Target, a DUF4177 domain-containing protein from Bacillaceae (possibly a single domain of it): METKLYYDYCVHKIKGSLDDKGPLAELEKNLKLQGEDGYRLINAIPQVYEGSTESTILIFELEYEDKA

Starting design, a 121-residue nanobody (VHH): QVQLQESGGGLVQPGGSLRLSCAASGRTDGYRVMSWFRQAPGKEREFVAVAMLRSGNTFYADSVQGRFTVSRDDAKNTVYLQMNSLKPEDTAVYYCAIGRRPRRISDYDYWGQGTQVTVSA

Co-folded model of the target and the binder:
Amino acid sequence: METKLYYDYCVHKIKGSLDDKGPLAELEKNLKLQGEDGYRLINAIPQVYEGSTESTILIFELEYEDKA
Amino acid sequence: QVQLQESGGGLVQPGGSLRLSCAASGRTDGYRVMSWFRQAPGKEREFVAVAMLRSGNTFYADSVQGRFTVSRDDAKNTVYLQMNSLKPEDTAVYYCAIGRRPRRISDYDYWGQGTQVTVSA
């Protein structure tokens, strides 16, 4: 039986500017929890409105093996 | 050691809903996933849904996406499967499992005894 690598993706949003203490702490907590479940951060996309970051979108990847 | 007890199965008409529960007891702090699998007569046991125990992420088999929702009550160490818009194809014994990685059956160390779900007119 052959196996193949597959990837599951999840998306998380951090509201607010990462300059601020609250959103930065939320980012750090989320990274830890995602990493404990085996997810890797593969992209972070700031959402900017009128020159200010309103949120940051995080895209996580989990690699797994399953039947081809 | 972990023990898993499913409940909530039954007979329901097509289009109906059921909510399954899985209560975990014992030492669960070393595990990363609680999942639902199902097995219809004459078929292999297949993945249905997973709750990731640290991040809170959930994901689903394609066949149930949009109809089933998995959730968790951390205080009760209990995972739920809300099944809506049920179809005859959903008829199976549903198993709860706890393990280390999602989807692959061999990565799950403990399984419940299963609860029957039957969708029939």

The site spans a helical face of the target (N30, L33, Q34, E36, D37), the adjoining loop (G38, Y39) and strand residues T3, D8, C10, H12 and L62 through K67. It mixes acidic side chains with aromatic and aliphatic surface. Residues are numbered sequentially along each chain, with no antibody numbering scheme.

Every structure and binding outcome here is computed, and none is measured. Edits are always to the binder, and each variant is compared with the best so far, called the working design. At first this is the starting design, which the modelling cannot place reliably on the target.

## Variant 1: N57L+F59Y+R101L+R103T

Grafting N57L+F59Y+R101L+R103T onto the working design is predicted to loosen its grip on the target. In CDR2, an amide becomes a hydrocarbon and a ring gains a hydroxyl, while CDR3 loses two arginines. Shedding positive charge may be costly against an acidic site, but neither design has a dependable pose, and the edits cannot be separated. The starting design stays.

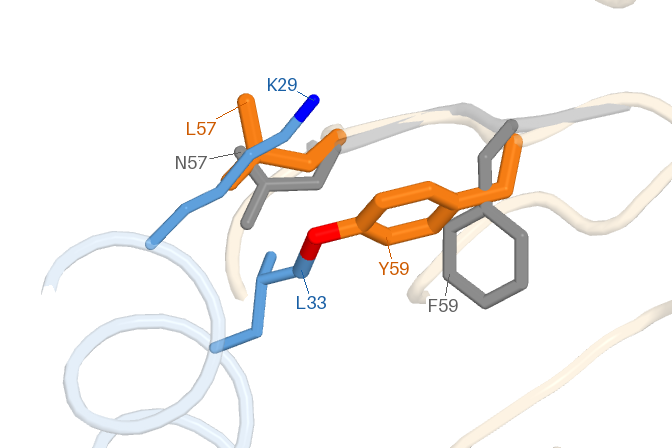
N57L+F59Y near target K29 and L33, with the old binder laid onto the new pose; in close-ups, old side chains are gray, new ones orange and target residues blue. Throughout, dashed lines are the polar contacts of just the one model drawn; the text goes by what most predictions agree on, which may be fewer bonds.

## Variant 2: N57Y

Versus the working design, the N57Y variant is probably the weaker binder. A compact CDR2 amide gives way to a large aromatic ring. The position may suit a smaller side chain, though no reliable contacts are available to check this. N57 is retained.

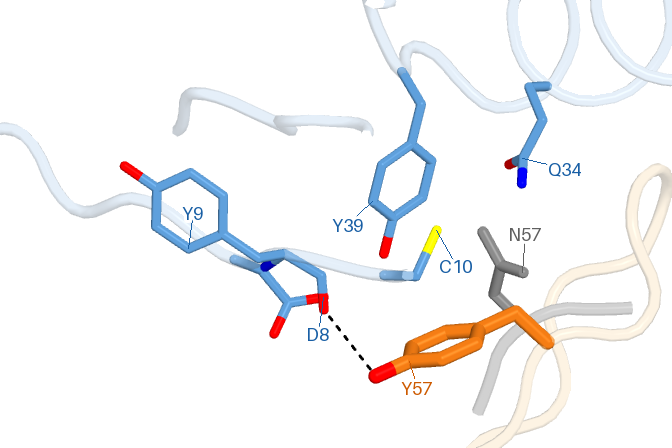
N57Y with target D8, Y9, C10, Q34 and Y39.

## Variant 3: L53N

L53N likely leaves complex formation about the same. This CDR2 edit trades a hydrophobic side chain for a polar one of similar size, and the placement remains uncertain. The leucine side chain seems to matter little at this stage. With no gain, the edit is not carried forward.

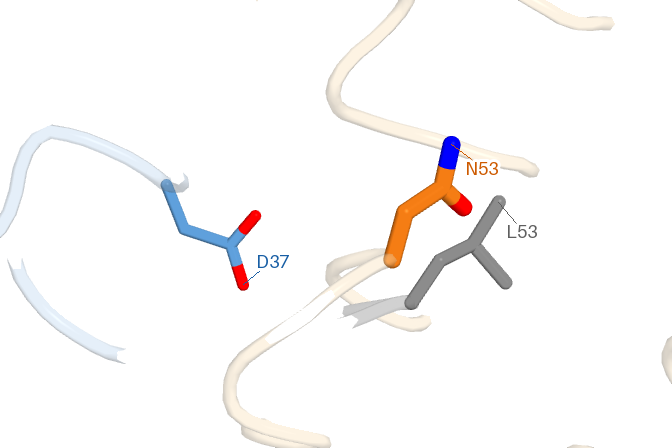
L53N with target D37.

## Variant 4: R32Q+N57D+R103S+R104Y

Adding R32Q+N57D+R103S+R104Y to the working design weakens its predicted hold on the target. Three arginines disappear from CDR1 and CDR3, and CDR2 gains an acid. That shift toward negative charge plausibly suits an acidic surface poorly, but no settled pose emerges to confirm it. All four edits are dropped.

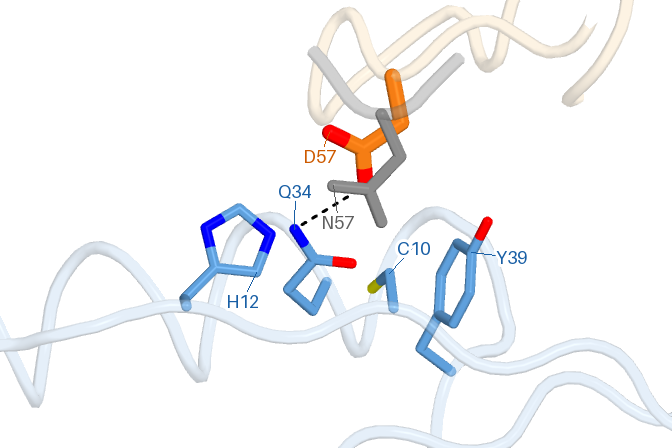
N57D with target C10, H12, Q34 and Y39.

## Variant 5: L53I+R54T+G56R+F59P

Against the working design, the L53I+R54T+G56R+F59P variant is expected to bind less well. All four edits lie in CDR2. Losing a glycine and adding a proline both restrict the backbone, which could distort the loop. The binder still has no clear position on the target, so this remains conjecture, and the variant is set aside.

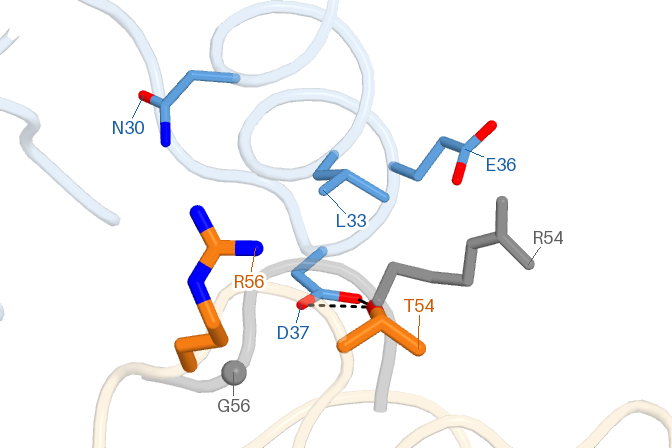
R54T+G56R with target N30, L33, E36 and D37.

## Variant 6: N57M

N57M is predicted to disfavor complex formation. Methionine is flexible where tyrosine is rigid, yet both fall short as lone replacements at this CDR2 position. Each is longer than asparagine and lacks its amide, which suggests that a small polar group is useful here, although the pose is still unresolved. N57 stays.

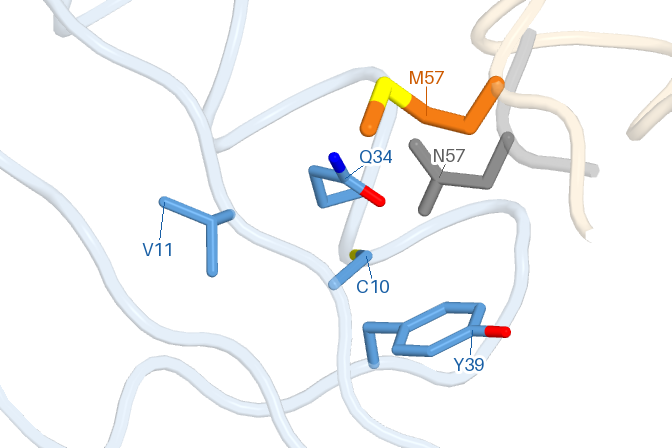
N57M with target C10, V11, Q34 and Y39.

## Variant 7: R32W+S55K+N57T+R101N

Grafting R32W+S55K+N57T+R101N onto the working design loosens its modelled grip. CDR1 and CDR3 each give up an arginine, while CDR2 gains a lysine and again loses its asparagine. The last change fits the earlier results at position 57, but without a trustworthy pose any of the four could be responsible. None is kept.

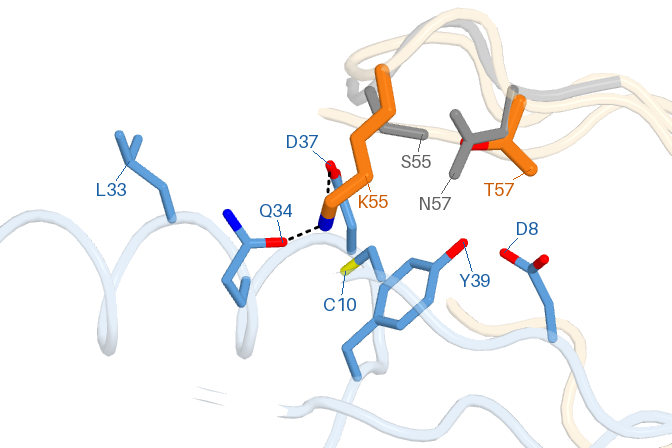
S55K+N57T with target D8, C10, L33, Q34, D37 and Y39, the old binder laid onto the new pose.

## Variant 8: R32I+N57R

Relative to the working design, the R32I+N57R variant is probably the poorer binder. The pair in effect moves a positive charge from CDR1 to CDR2. Net charge is unchanged, so the position or shape of the side chains presumably matters too. There are no dependable contacts to say more, and the starting design remains.

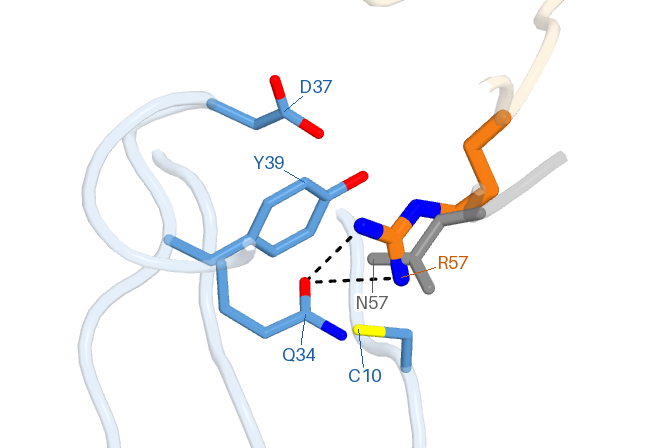
N57R with target C10, Q34, D37 and Y39.

## Variant 9: M52F+R54F+S55K+P102M

M52F+R54F+S55K+P102M likely works against complex formation. CDR2 receives two aromatic rings and a lysine, and CDR3 loses a proline that may help fix its shape. The added hydrophobic bulk yields no well-defined pose, leaving the cause open. The edits are discarded.

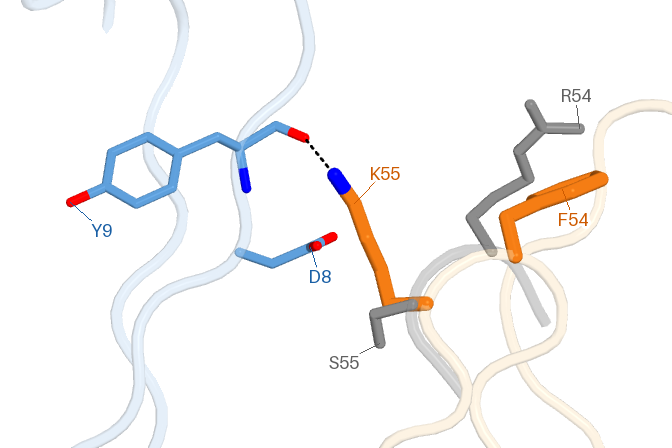
R54F+S55K with target D8 and Y9, the old binder laid onto the new pose.

## Variant 10: R54L+S55R+G56R+F59G

Placing R54L+S55R+G56R+F59G on the working design is predicted to slacken its hold. CDR2 becomes more positive, swaps its glycine at 56 for a long side chain and loses the ring at 59. The placement stays uncertain, so extra positive charge does not appear to be enough to dock this loop on an acidic site. The starting design is retained.

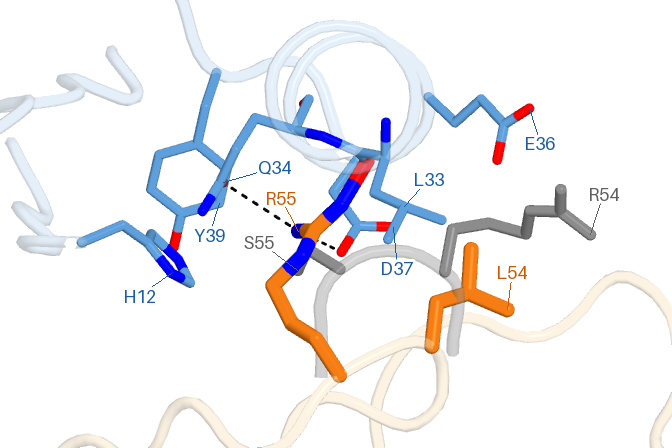
R54L+S55R with target H12, L33, Q34, E36, D37 and Y39.

## Variant 11: R54H

Versus the working design, the R54H variant is probably the stronger binder. The complex now has a well-defined pose. H54, in CDR2, rests against target L33, E36 and D37, and hydrogen bonds to D37 through both its backbone and its side chain.

A compact ring that also donates a hydrogen bond may fit this helix face better than a long, mobile arginine. Threonine, phenylalanine and leucine lack that combination, though each was tried only alongside other edits. R54H is carried forward into the working design.

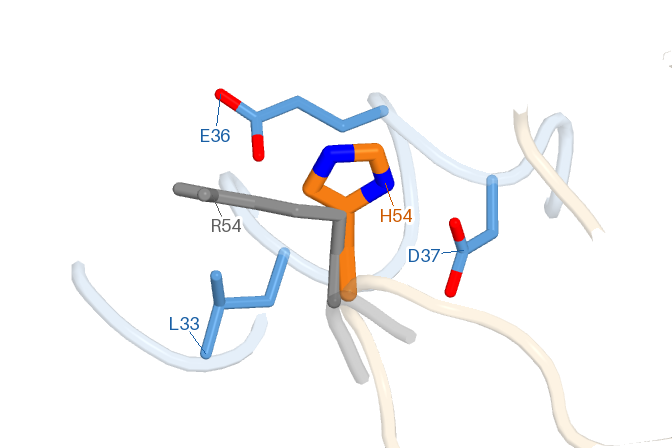
R54H with target L33, E36 and D37.

## Variant 12: S55V

S55V likely disfavors complex formation. In the working design, CDR2 residue S55 lies against target Q34 and hydrogen bonds to D37 through its backbone and hydroxyl. With valine, the pose is no longer reliable. Valine removes the hydroxyl and probably offers too little new contact in return, and its branching close to the backbone may also strain the loop. S55 stays.

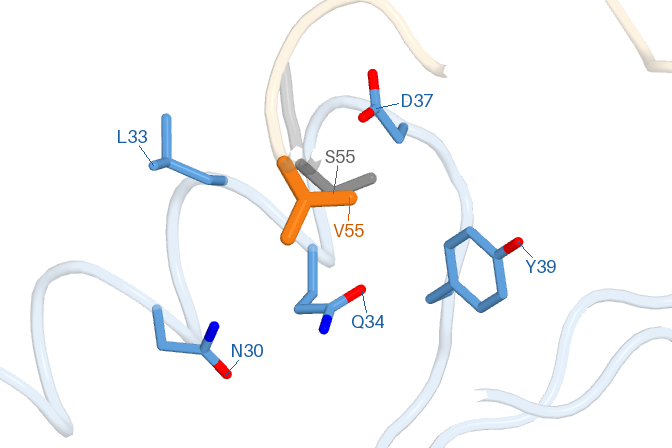
S55V with target N30, L33, Q34, D37 and Y39.

## Variant 13: F59M+R104N

Grafting F59M+R104N onto the working design greatly improves its predicted grip. At the end of CDR2, F59 lay against target D8, whereas M59 keeps that contact and also reaches Y64. A flexible methionine may follow the strand surface more closely than a rigid ring.

In CDR3, R104 sat against target E65 and formed a salt bridge with it, while N104 only grazes T3, E65 and D66. That salt bridge is therefore dispensable in this pairing. The new contact with Y64 is a possible source of the gain, but neither edit is tested alone. Both join R54H in the working design.

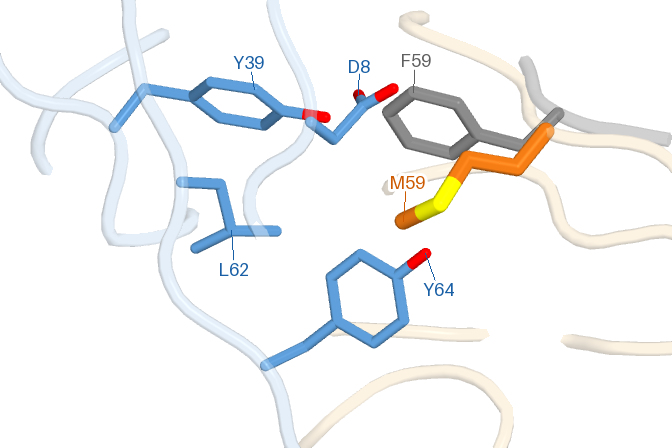
F59M with target D8, Y39, L62 and Y64.

## Variant 14: G56A+N57D

Compared with the working design, the G56A+N57D variant is expected to be a far weaker binder. Beforehand, G56 just brushes target D37, while N57 nestles against C10 and Y39 and hydrogen bonds to Q34. After these CDR2 edits, the defined pose is lost.

Aspartate keeps asparagine's size but cannot donate a side-chain hydrogen bond, and it brings negative charge toward an acidic site. A need for the small neutral amide would fit every replacement tried at 57. Alanine could also hinder a turn that relies on glycine, so the blame cannot be assigned. Both edits are dropped.

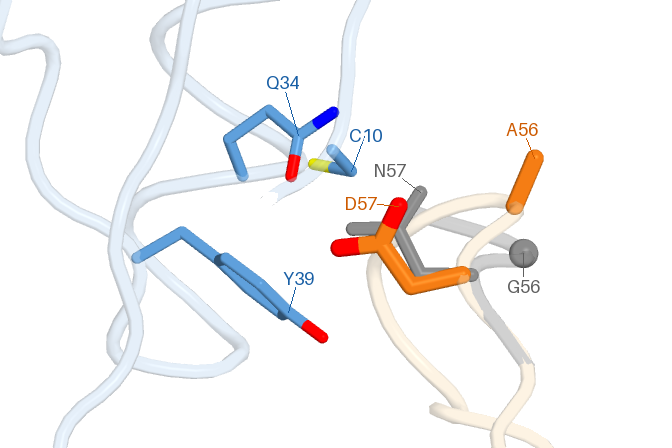
G56A+N57D with target C10, Q34 and Y39, the variant laid onto the earlier design's pose.

## Variant 15: D29S+R32S+S55W+D107T

D29S+R32S+S55W+D107T likely favors complex formation. In CDR2, W55 gives up serine's side-chain hydrogen bond to target D37 but keeps the backbone one, and its contact spreads from Q34 to H12, N30 and L33. The broad indole ring may repay the lost hydroxyl in a way that valine cannot. Nearby, binder L53 gains a backbone hydrogen bond to D37.

In CDR1, S32 preserves arginine's hydrogen bond to the backbone of target E36 while losing contact with D37. Positions 29 (CDR1) and 107 (CDR3) have no persistent contact before or after, though removing their acids may ease long-range repulsion. W55 shows the clearest change, but its share of the gain is not isolated. All four edits are carried forward.

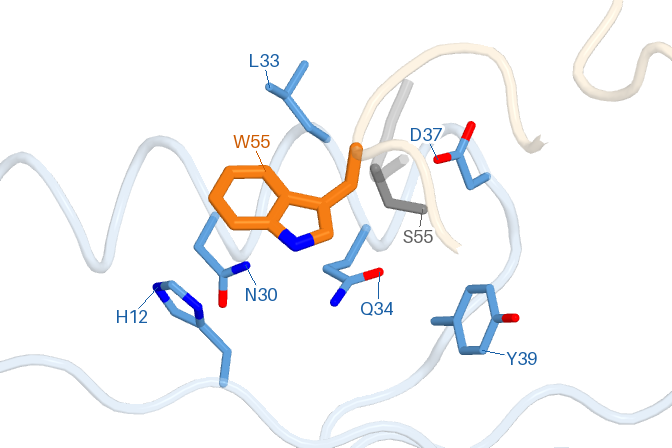
S55W with target H12, N30, L33, Q34, D37 and Y39.

## Variant 16: S32E

Introducing S32E into the working design is predicted to loosen its grip. CDR1 residue S32 hydrogen bonds to the backbone of target E36, whereas E32 loses that bond and only skims E36 and D37. Serine and arginine can both donate to a backbone carbonyl. Glutamate cannot, and it is probably repelled by the two neighboring acids. S32 stays.

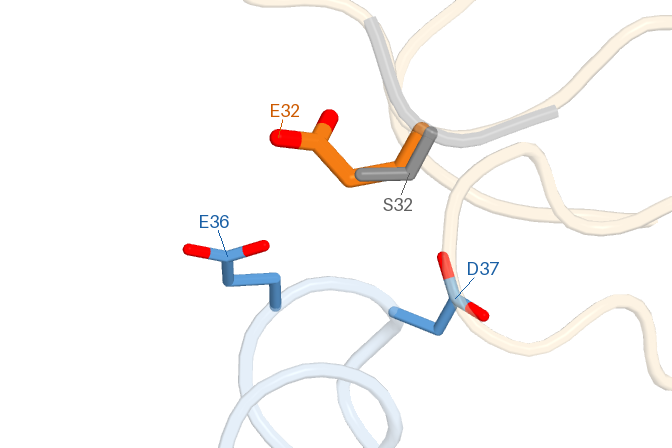
S32E with target E36 and D37.

## The final design

The best design overall is variant 15, carrying D29S+R32S+R54H+S55W+F59M+R104N+D107T. It has a confidently modelled interface and is predicted to bind far better than the starting design.

Final sequence: QVQLQESGGGLVQPGGSLRLSCAASGRTSGYSVMSWFRQAPGKEREFVAVAMLHWGNTMYADSVQGRFTVSRDDAKNTVYLQMNSLKPEDTAVYYCAIGRRPRNISTYDYWGQGTQVTVSA

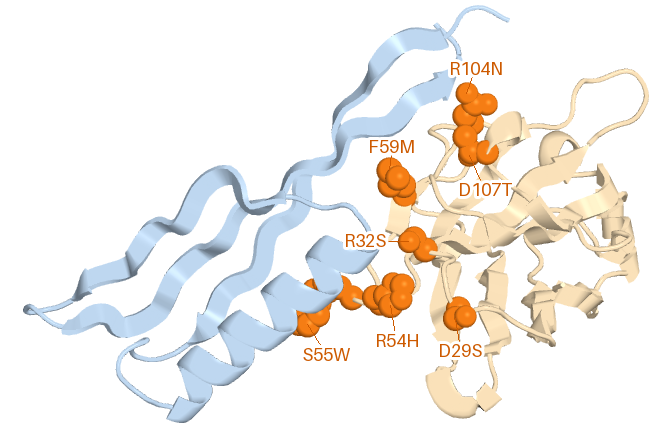
The whole final complex, with the target pale blue, the binder pale orange and side chains that differ from the start shown as orange spheres.

## What this target wants

The predictions favor a CDR2 anchored on target D37, which accepts backbone hydrogen bonds from binder positions 53, 54 and 55. Position 54 does best with histidine, a compact ring that also bonds to D37, and this is the only gain traced to a single edit. The best design has a broad aromatic at 55 covering target H12, N30, L33 and Q34, glycine at 56, and a small neutral amide at 57 for C10, Q34 and Y39. A flexible hydrophobic side chain at 59 reaches D8 and Y64, and a hydrogen-bond donor at CDR1 position 32 meets the E36 backbone.

Unchanged binder residues complete the modelled interface, though none is tested alone. M52 lies against target D37 and Y39, and framework E44 forms a salt bridge with K67. In CDR3, R101 hydrogen bonds to the E63 backbone, P102 rests on L62 and Y64, and R103 lies along Y64 and pairs with D66.

The predictions argue against an acid at 32, valine at 55 and replacing N57, especially through G56A+N57D. They also give no support to simply adding positive charge: the best design has three fewer arginines than the start, and relies largely on well-placed hydrogen bonds and close packing.